# Designing a minibinder for urease accessory protein UreE

The target is urease accessory protein UreE from Alphaproteobacteria.

Target sequence: MKRVVKILPVGSWSVEQASDVFCADYEGRHRRRRVLPTQSGEKILLELEQAHLLQAGEGLLLEDGRIVKVEALPEELMEIRAQTPLHLLQLAWHLGNRHLPAAIEAERILIRYDHVIADMVKGLGGHVHRVQAAFDPESGAYAARDHGHTGHHPHGDHSHHHD

Starting binder sequence: MSNKEKIKKVLKEMSEELMYVFKERGEKEAFIEAKDLIDVLKEEGYDVSLEDLIEEFDELVKEFKKKLKSQ

Here is the predicted structure of the unmutated complex.
């Protein structure tokens, strides 16, 4: 079984170099140690010191020099919209205070469905819809601290905002 | 270390990820991922059996059910 030796950031490599594809939803791409199924039927080993979100368009460099492209499988998400751009920014700030993985776009926010968060957003005057879309949330400087595969509070550092 | 103890160690090291897969995708999908990781042990030269994997995985699932009920 070939091992992933490096994760190539989006834009750091030519996608035409990919010899295979790994396609998964968010949970399937946010892992520390997993045997990844590829479209060719090959299995490759991902093994990291801490959980990392494999973003769509990243390259998995294998020990034999081949590159496997990461693709995001569409999944059920919660689409959040607001009446004004300022209100959408305010909603994004509230979601950030809860350390939720979020994909932030110019006119909407995408998160994985959560009934409690849906109620909070509606209570703040936001609009919530279910959609099918690829989920590729932004990684923070230490995004692994906020994703559940490594623990609930891996760093506990909230020095840049407090509630 | 016996082959069964090695299986137990690997499953314990991965228990949080496997519990999340179990919760979100079910026992079958969690087992497939566990088996894939144990098949890496076979490539490393360990003589691991499917029967030992099933036994250790079933114990792990009992722990998952207990933790998820306690929330």
């Amino acid at each position: 079984m070939k091992r992933v030796v490096k994760i190539l950031p989006v834009g750091s490599w030519s996608v035409e170099q990919a010899s295979d594809v790994f396609c998964a939803d968010y949970e399937g791409r946010h892992r520390r140690r997993r045997v990844l199924p590829t479209q060719s039927g090959e299995k490759i080993l991902l093994e990291l010191e801490q959980a990392h979100l494999l973003q769509a368009g990243e390259g998995l460099l294998l020990e034999d020099g081949r590159i496997v492209k990461v693709e995001a499988l569409p999944e059920e998400l919660m689409e959040i919209r607001a009446q004004t751009p300022l209100h959408l920014l305010q909603l994004a700030w509230h979601l950030g205070n809860r350390h939720l993985p979020a994909a932030i776009e110019a006119e909407r926010i995408l998160i994985r469905y959560d009934h409690v968060i849906a109620d909070m957003v509606k209570g703040l005057g936001g609009h919530v819809h279910r959609v099918q879309a690829a989920f590729d949330p932004e990684s923070g400087a230490y995004a692994a601290r906020d994703h559940g595969h490594t623990g609930h509070h891996p760093h506990g550092d909230h020095s840049h905002h407090h509630d | 270390m016996s082959n069964k103890e090695k299986i137990k160690k690997v499953l314990k090291e991965m228990s949080e990820e496997l519990m999340y897969v179990f919760k979100e995708r079910g026992e079958k999908e969690a087992f497939i991922e566990a088996k894939d990781l144990i098949d890496v042990l076979k490539e490393e030269g360990y003589d691991v059996s499917l029967e030992d994997l099933i036994e250790e995985f079933d114990e792990l699932v009992k722990e998952f059910k207990k933790k998820l009920k306690s929330q």

All structures and binding effects described here come from computation, not experiment.

## The arginine patch and its edges

What happens with binder mutations M14Y and R25L in helix 1 and E33Y in helix 2?

Prediction: Predicted affinity falls. In the starting binder, M14 rests against target R33, R25 pairs with target D25, and E33 forms salt bridges with target R31 and R34. The mutant has no reliable pose, but losing those charge pairs is a plausible cause.

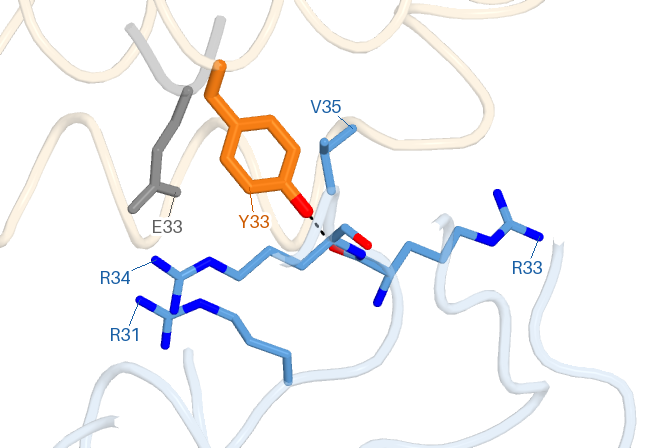
Binder mutation E33Y near target R31, R33, R34 and V35, with the old side chain gray, the new one orange and target residues blue. Dashes in these pictures mark polar contacts in a single prediction; only those that persist from model to model count as bonds in the text.

What about E24Y in helix 1, with E33D and E43G in helix 2?

Prediction: This combination is predicted to diminish binding. It removes the charge that binder E24 offers target R112, shortens the acid that reaches target R31 and R34, and strips away the E43 side chain, which hydrogen bonds to the backbone of target M1. Any of these could matter, and the new contacts are uncertain.

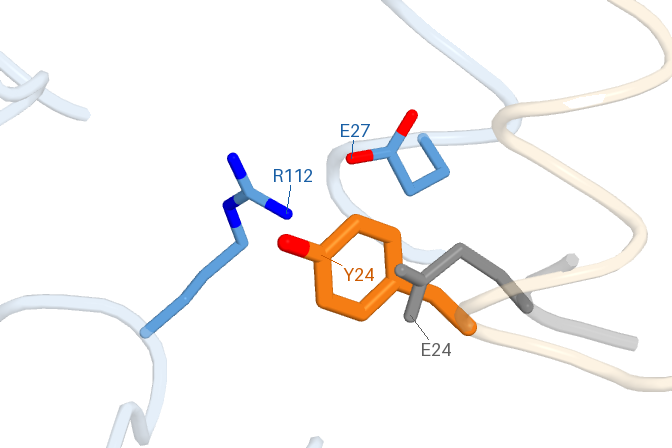
Binder mutation E24Y with target E27 and R112.

How does helix 1 respond to E16Y, Y20H and R25N?

Prediction: Predicted binding is reduced, so the starting design remains the running best. Binder E16 has no lasting partner and Y20 only grazes target E27. The mutant cannot be placed with confidence, but giving up the salt bridge from R25 to target D25 is a likely cost.

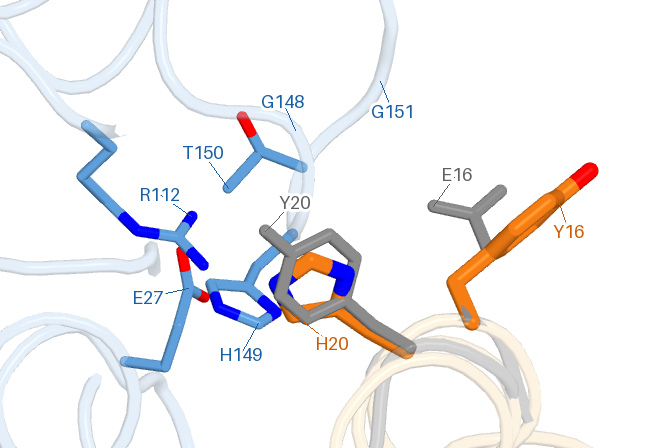
Binder mutations Y20H and E16Y, overlaid on the earlier pose, with target E27, R112 and G148 to G151.

What does E17D alone do in helix 1?

Prediction: Predicted affinity rises, and E17D enters the running best. Binder E17 lies against target R31 and R32 and hydrogen bonds to the latter's backbone. D17 still touches target R31 and now forms a salt bridge with it, suggesting that the shorter acid positions its charge better. As the pose shifts, binder R25 moves away from the like charge of target R31, while binder M14 and E33 lose their packing against target R33 and R34, respectively.

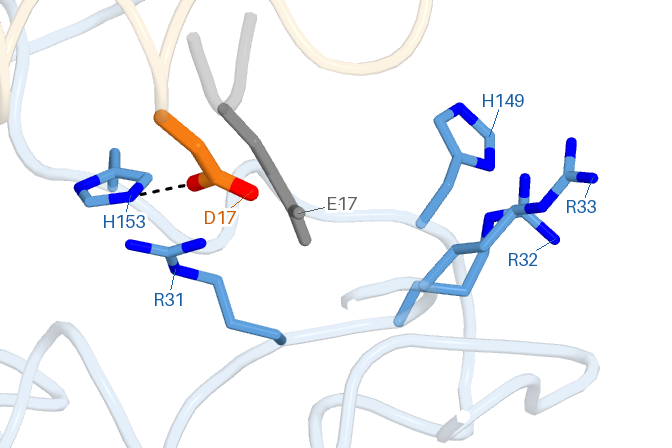
Binder mutation E17D with target R31, R32, R33, H149 and H153.

What follows from D17N and K23M in helix 1, plus E44R in helix 2?

Prediction: These mutations are predicted to destabilize the complex greatly, and no dependable pose emerges. D17N removes the charge that pairs with target R31. Binder K23 has no regular contact, and E44 only brushes target R33, though an arginine there could be repelled. Their separate effects are unknown.

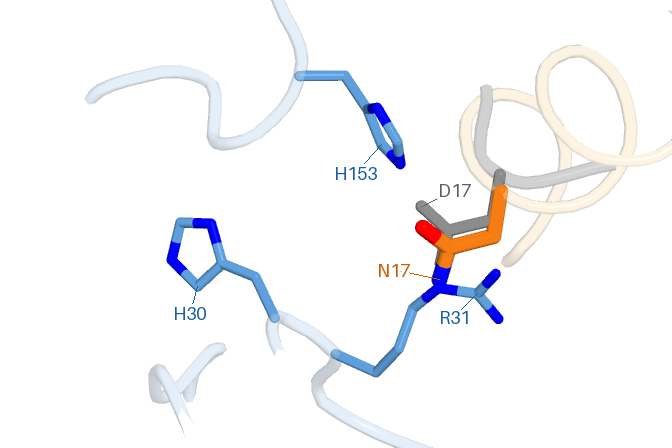
Binder mutation D17N, overlaid on the earlier pose, with target H30, R31 and H153.

And E13S and Y20P in helix 1, with E55K in helix 3?

Prediction: Predicted binding is improved, and all three are carried forward. Binder position 13 trades a salt bridge with target R32 for backbone hydrogen bonds to target R32 and R33. P20 hardly reaches target E27, which Y20 leans on, and position 55 has no steady partner either way. In the shifted pose, binder E16 and D17 gain salt bridges to target R32, and binder E24 meets target E27, although some packing on target R31 and K43 is lost. The benefit may come from this rearrangement as a whole.

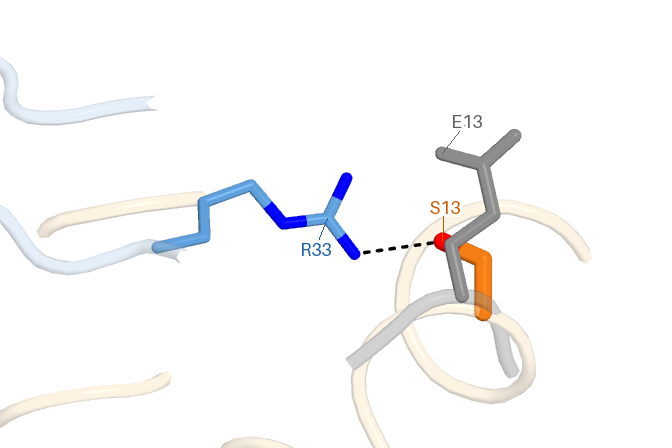
Binder mutation E13S beside target R33, with the old binder overlaid on the new pose.

## Contacts along helices 1 and 2

How does a mutant with V21R in helix 1 and E33G and L37F in helix 2 fare?

Prediction: Predicted affinity falls sharply. Glycine cannot keep the salt bridges from binder E33 to target R31 and R34, and it tends to weaken helices. V21R adds positive charge near target R31, while L37F enlarges a side chain already against target R33 and R34. Without a trustworthy pose, each remains only a possible cause.

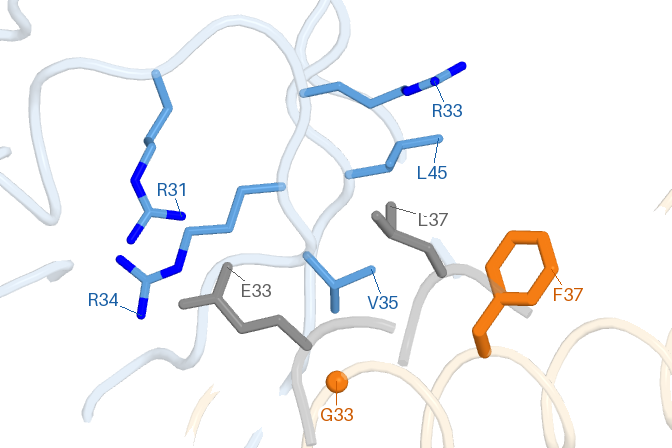
Binder mutations L37F and E33G, overlaid on the earlier pose, with target R31, R33, R34, V35 and L45.

What if E16Y and R25A in helix 1 accompany E43W in helix 2?

Prediction: The mutations are predicted to diminish binding. Binder E16 pairs with target R32, and R25 with target D25 and E27, whereas neither replacement holds a contact. W43 lies against target M1 but lacks the glutamate's hydrogen bond to its backbone. The lost polar contacts probably outweigh any relief from removing R25's charge near target R31 and R34.

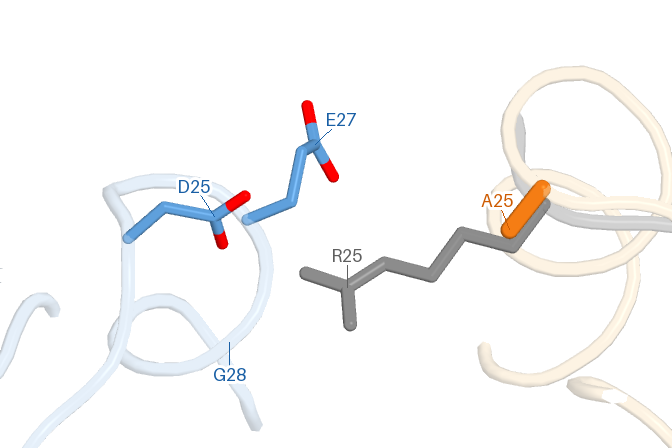
Binder mutation R25A with target D25, E27 and G28.

What is the effect of D36Q in helix 2?

Prediction: Predicted binding is reduced. Glutamine preserves the packing against target V35 but loses the salt bridge to target K43, so the charge appears useful in this design. A new contact between binder P20 and target E27 does not make up the difference.

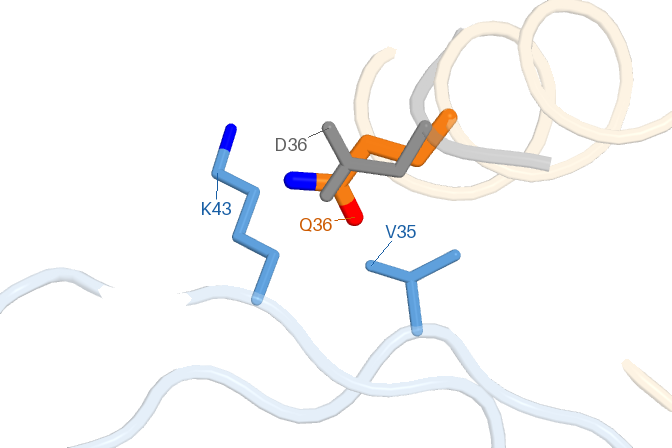
Binder mutation D36Q with target V35 and K43.

What do N3R, E16K and E24N do together in helix 1?

Prediction: They are predicted to destabilize the complex. The binder adopts a different pose in which none of the new residues steadily engages the target. Binder N3 has no contact to lose, but the salt bridges from E16 to target R32 and from E24 to target R112 disappear. Extra positive charge may suit this arginine-rich surface poorly.

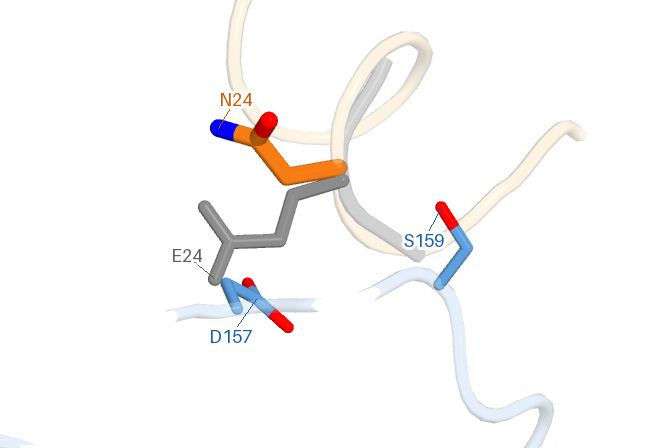
Binder mutation E24N near target D157 and S159, with the old binder overlaid on the new pose.

How about D17I by itself in helix 1?

Prediction: Predicted affinity falls steeply. In the running best, binder D17 forms salt bridges with target R32 and R33. Isoleucine can make neither, and the mutant has no well-defined pose. This single mutation strongly suggests that the acid anchors the interface.

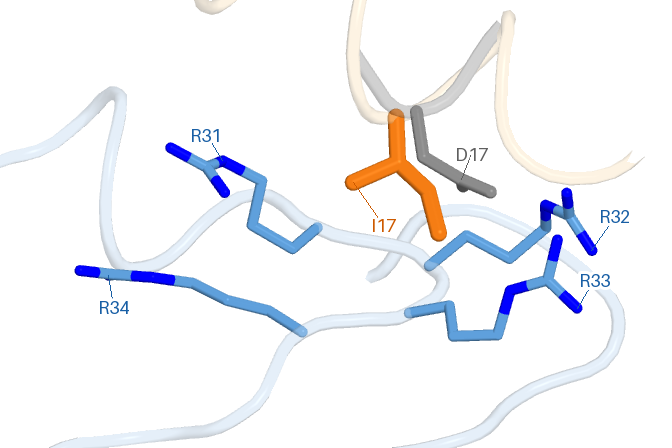
Binder mutation D17I, overlaid on the earlier pose, with target R31 to R34.

## In and around the binding face

Does M19L in helix 1 make a difference?

Prediction: Predicted binding is essentially unchanged, and the mutation is not kept. Neither side chain maintains contact with the target, which fits a neutral exchange of similar hydrophobic residues.

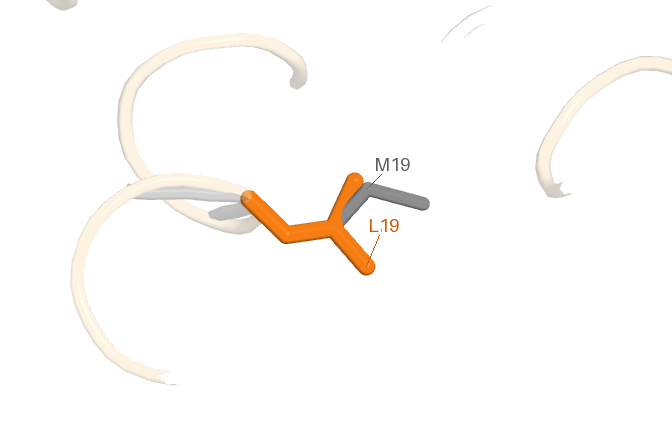
Binder mutation M19L, with no target residue near enough to draw.

What comes of E24Q in helix 1?

Prediction: Predicted affinity holds about level, leaving the running best as it is. Binder E24 touches target E27 and forms a salt bridge with target R112, while Q24 hydrogen bonds to that arginine instead. A negative charge here seems dispensable.

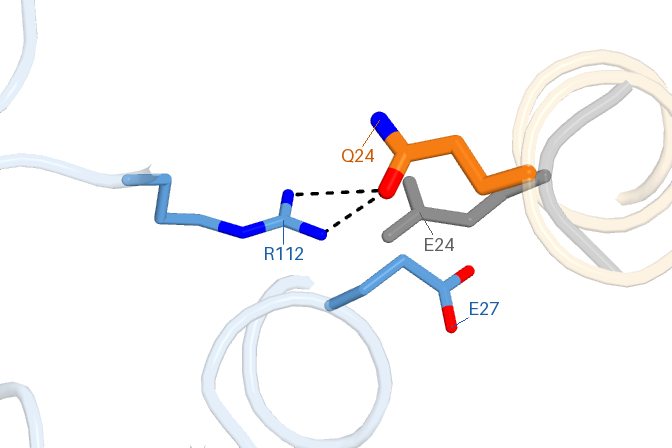
Binder mutation E24Q with target E27 and R112.

What happens when E24N in helix 1 joins V48A in a loop and L60A in helix 3?

Prediction: The trio is predicted to boost binding greatly, and this mutant becomes the running best. Binder N24 stays against target E27 but gives up the salt bridge to target R112. Positions 48 and 60 have no steady target contact before or after. Elsewhere, binder S13 gains a hydrogen bond to target R32, and M14 and D36 settle against target R33 and K43, respectively. Binder E16 loses its salt bridge to target R32, and L37 its packing against target R34.

The alanines may subtly adjust how the helices sit, but the contacts do not readily explain so large a gain. E24N also appears in an earlier mutant with reduced predicted binding, so it cannot be credited alone.

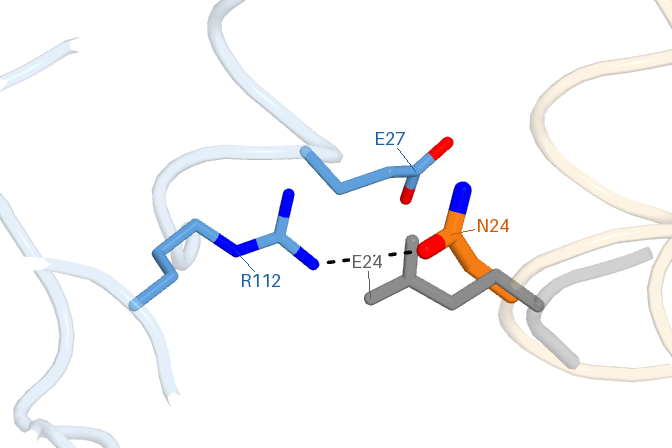
Binder mutation E24N with target E27 and R112.

What does D36Q in helix 2 do in this background?

Prediction: Predicted binding is about the same, and D36 stays. Binder Q36 keeps touching target V35 but loses both the packing and the salt bridge with target K43. The contacts do not show why this is tolerated now, but the mutation's cost evidently depends on the rest of the binder.

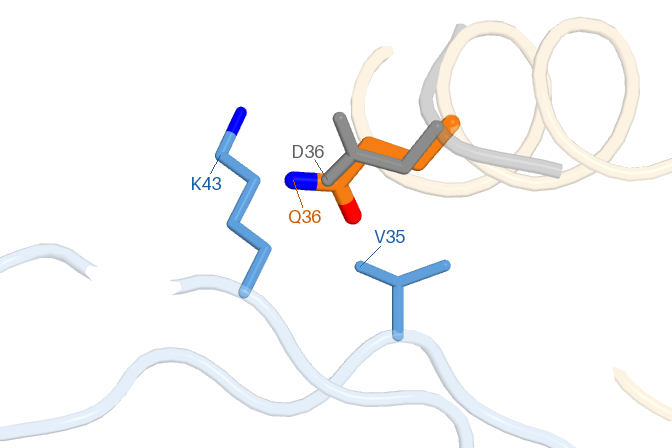
Binder mutation D36Q beside target V35 and K43.

How do D17I and R25T in helix 1 combine with A48E in the loop?

Prediction: Predicted binding is greatly reduced, with no reliable pose. The mutations remove the charges linking binder D17 to target R32 and R33, and binder R25 to target D25 and E27. A48 has no regular partner. Given its earlier effect alone, D17I could account for much of the drop.

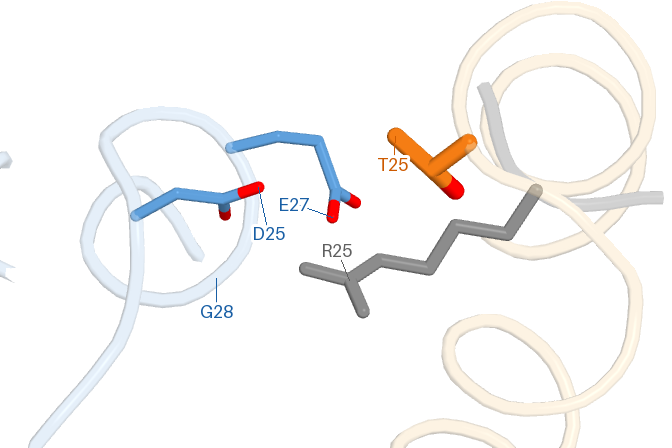
Binder mutation R25T, overlaid on the earlier pose, with target D25, E27 and G28.

## The whole interface

The best design overall carries E13S, E17D, Y20P, E24N, V48A, E55K and L60A. Its interface is modelled with confidence, and its predicted binding is far better than that of the starting design.

Final binder sequence: MSNKEKIKKVLKSMSEDLMPVFKNRGEKEAFIEAKDLIDVLKEEGYDASLEDLIKEFDEAVKEFKKKLKSQ

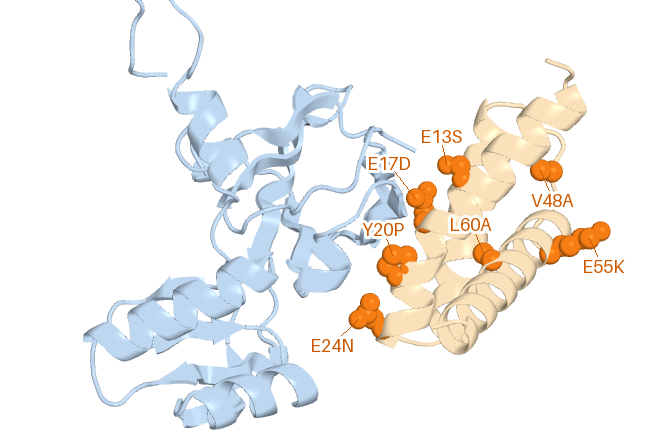
The final complex, with the target pale blue, the binder pale orange and side chains that differ from the start as orange spheres.

The predictions favor acids facing the target's arginine patch. The clearest case is aspartate at binder position 17, paired with target R32 and R33. They also favor binder E33 against target R31 and R34, and binder R25 against target D25 and E27, although those positions are changed only in combinations.

Around these, the best design uses small polar side chains, with S13 hydrogen bonding to target R32 and R33 and N24 touching target E27. Binder M14 supplies nonpolar packing against target R33, as V40 does against target M1 and L45. In helix 2, E43 hydrogen bonds to the backbone of target M1, E44 pairs with target R3, and D36 makes a salt bridge to target K43 whose value depends on context.

The predictions argue against a hydrophobic residue such as isoleucine at binder position 17, against combinations that remove the charge at 17, 25 or 33, and, more tentatively, against new positive charges facing the target's arginines.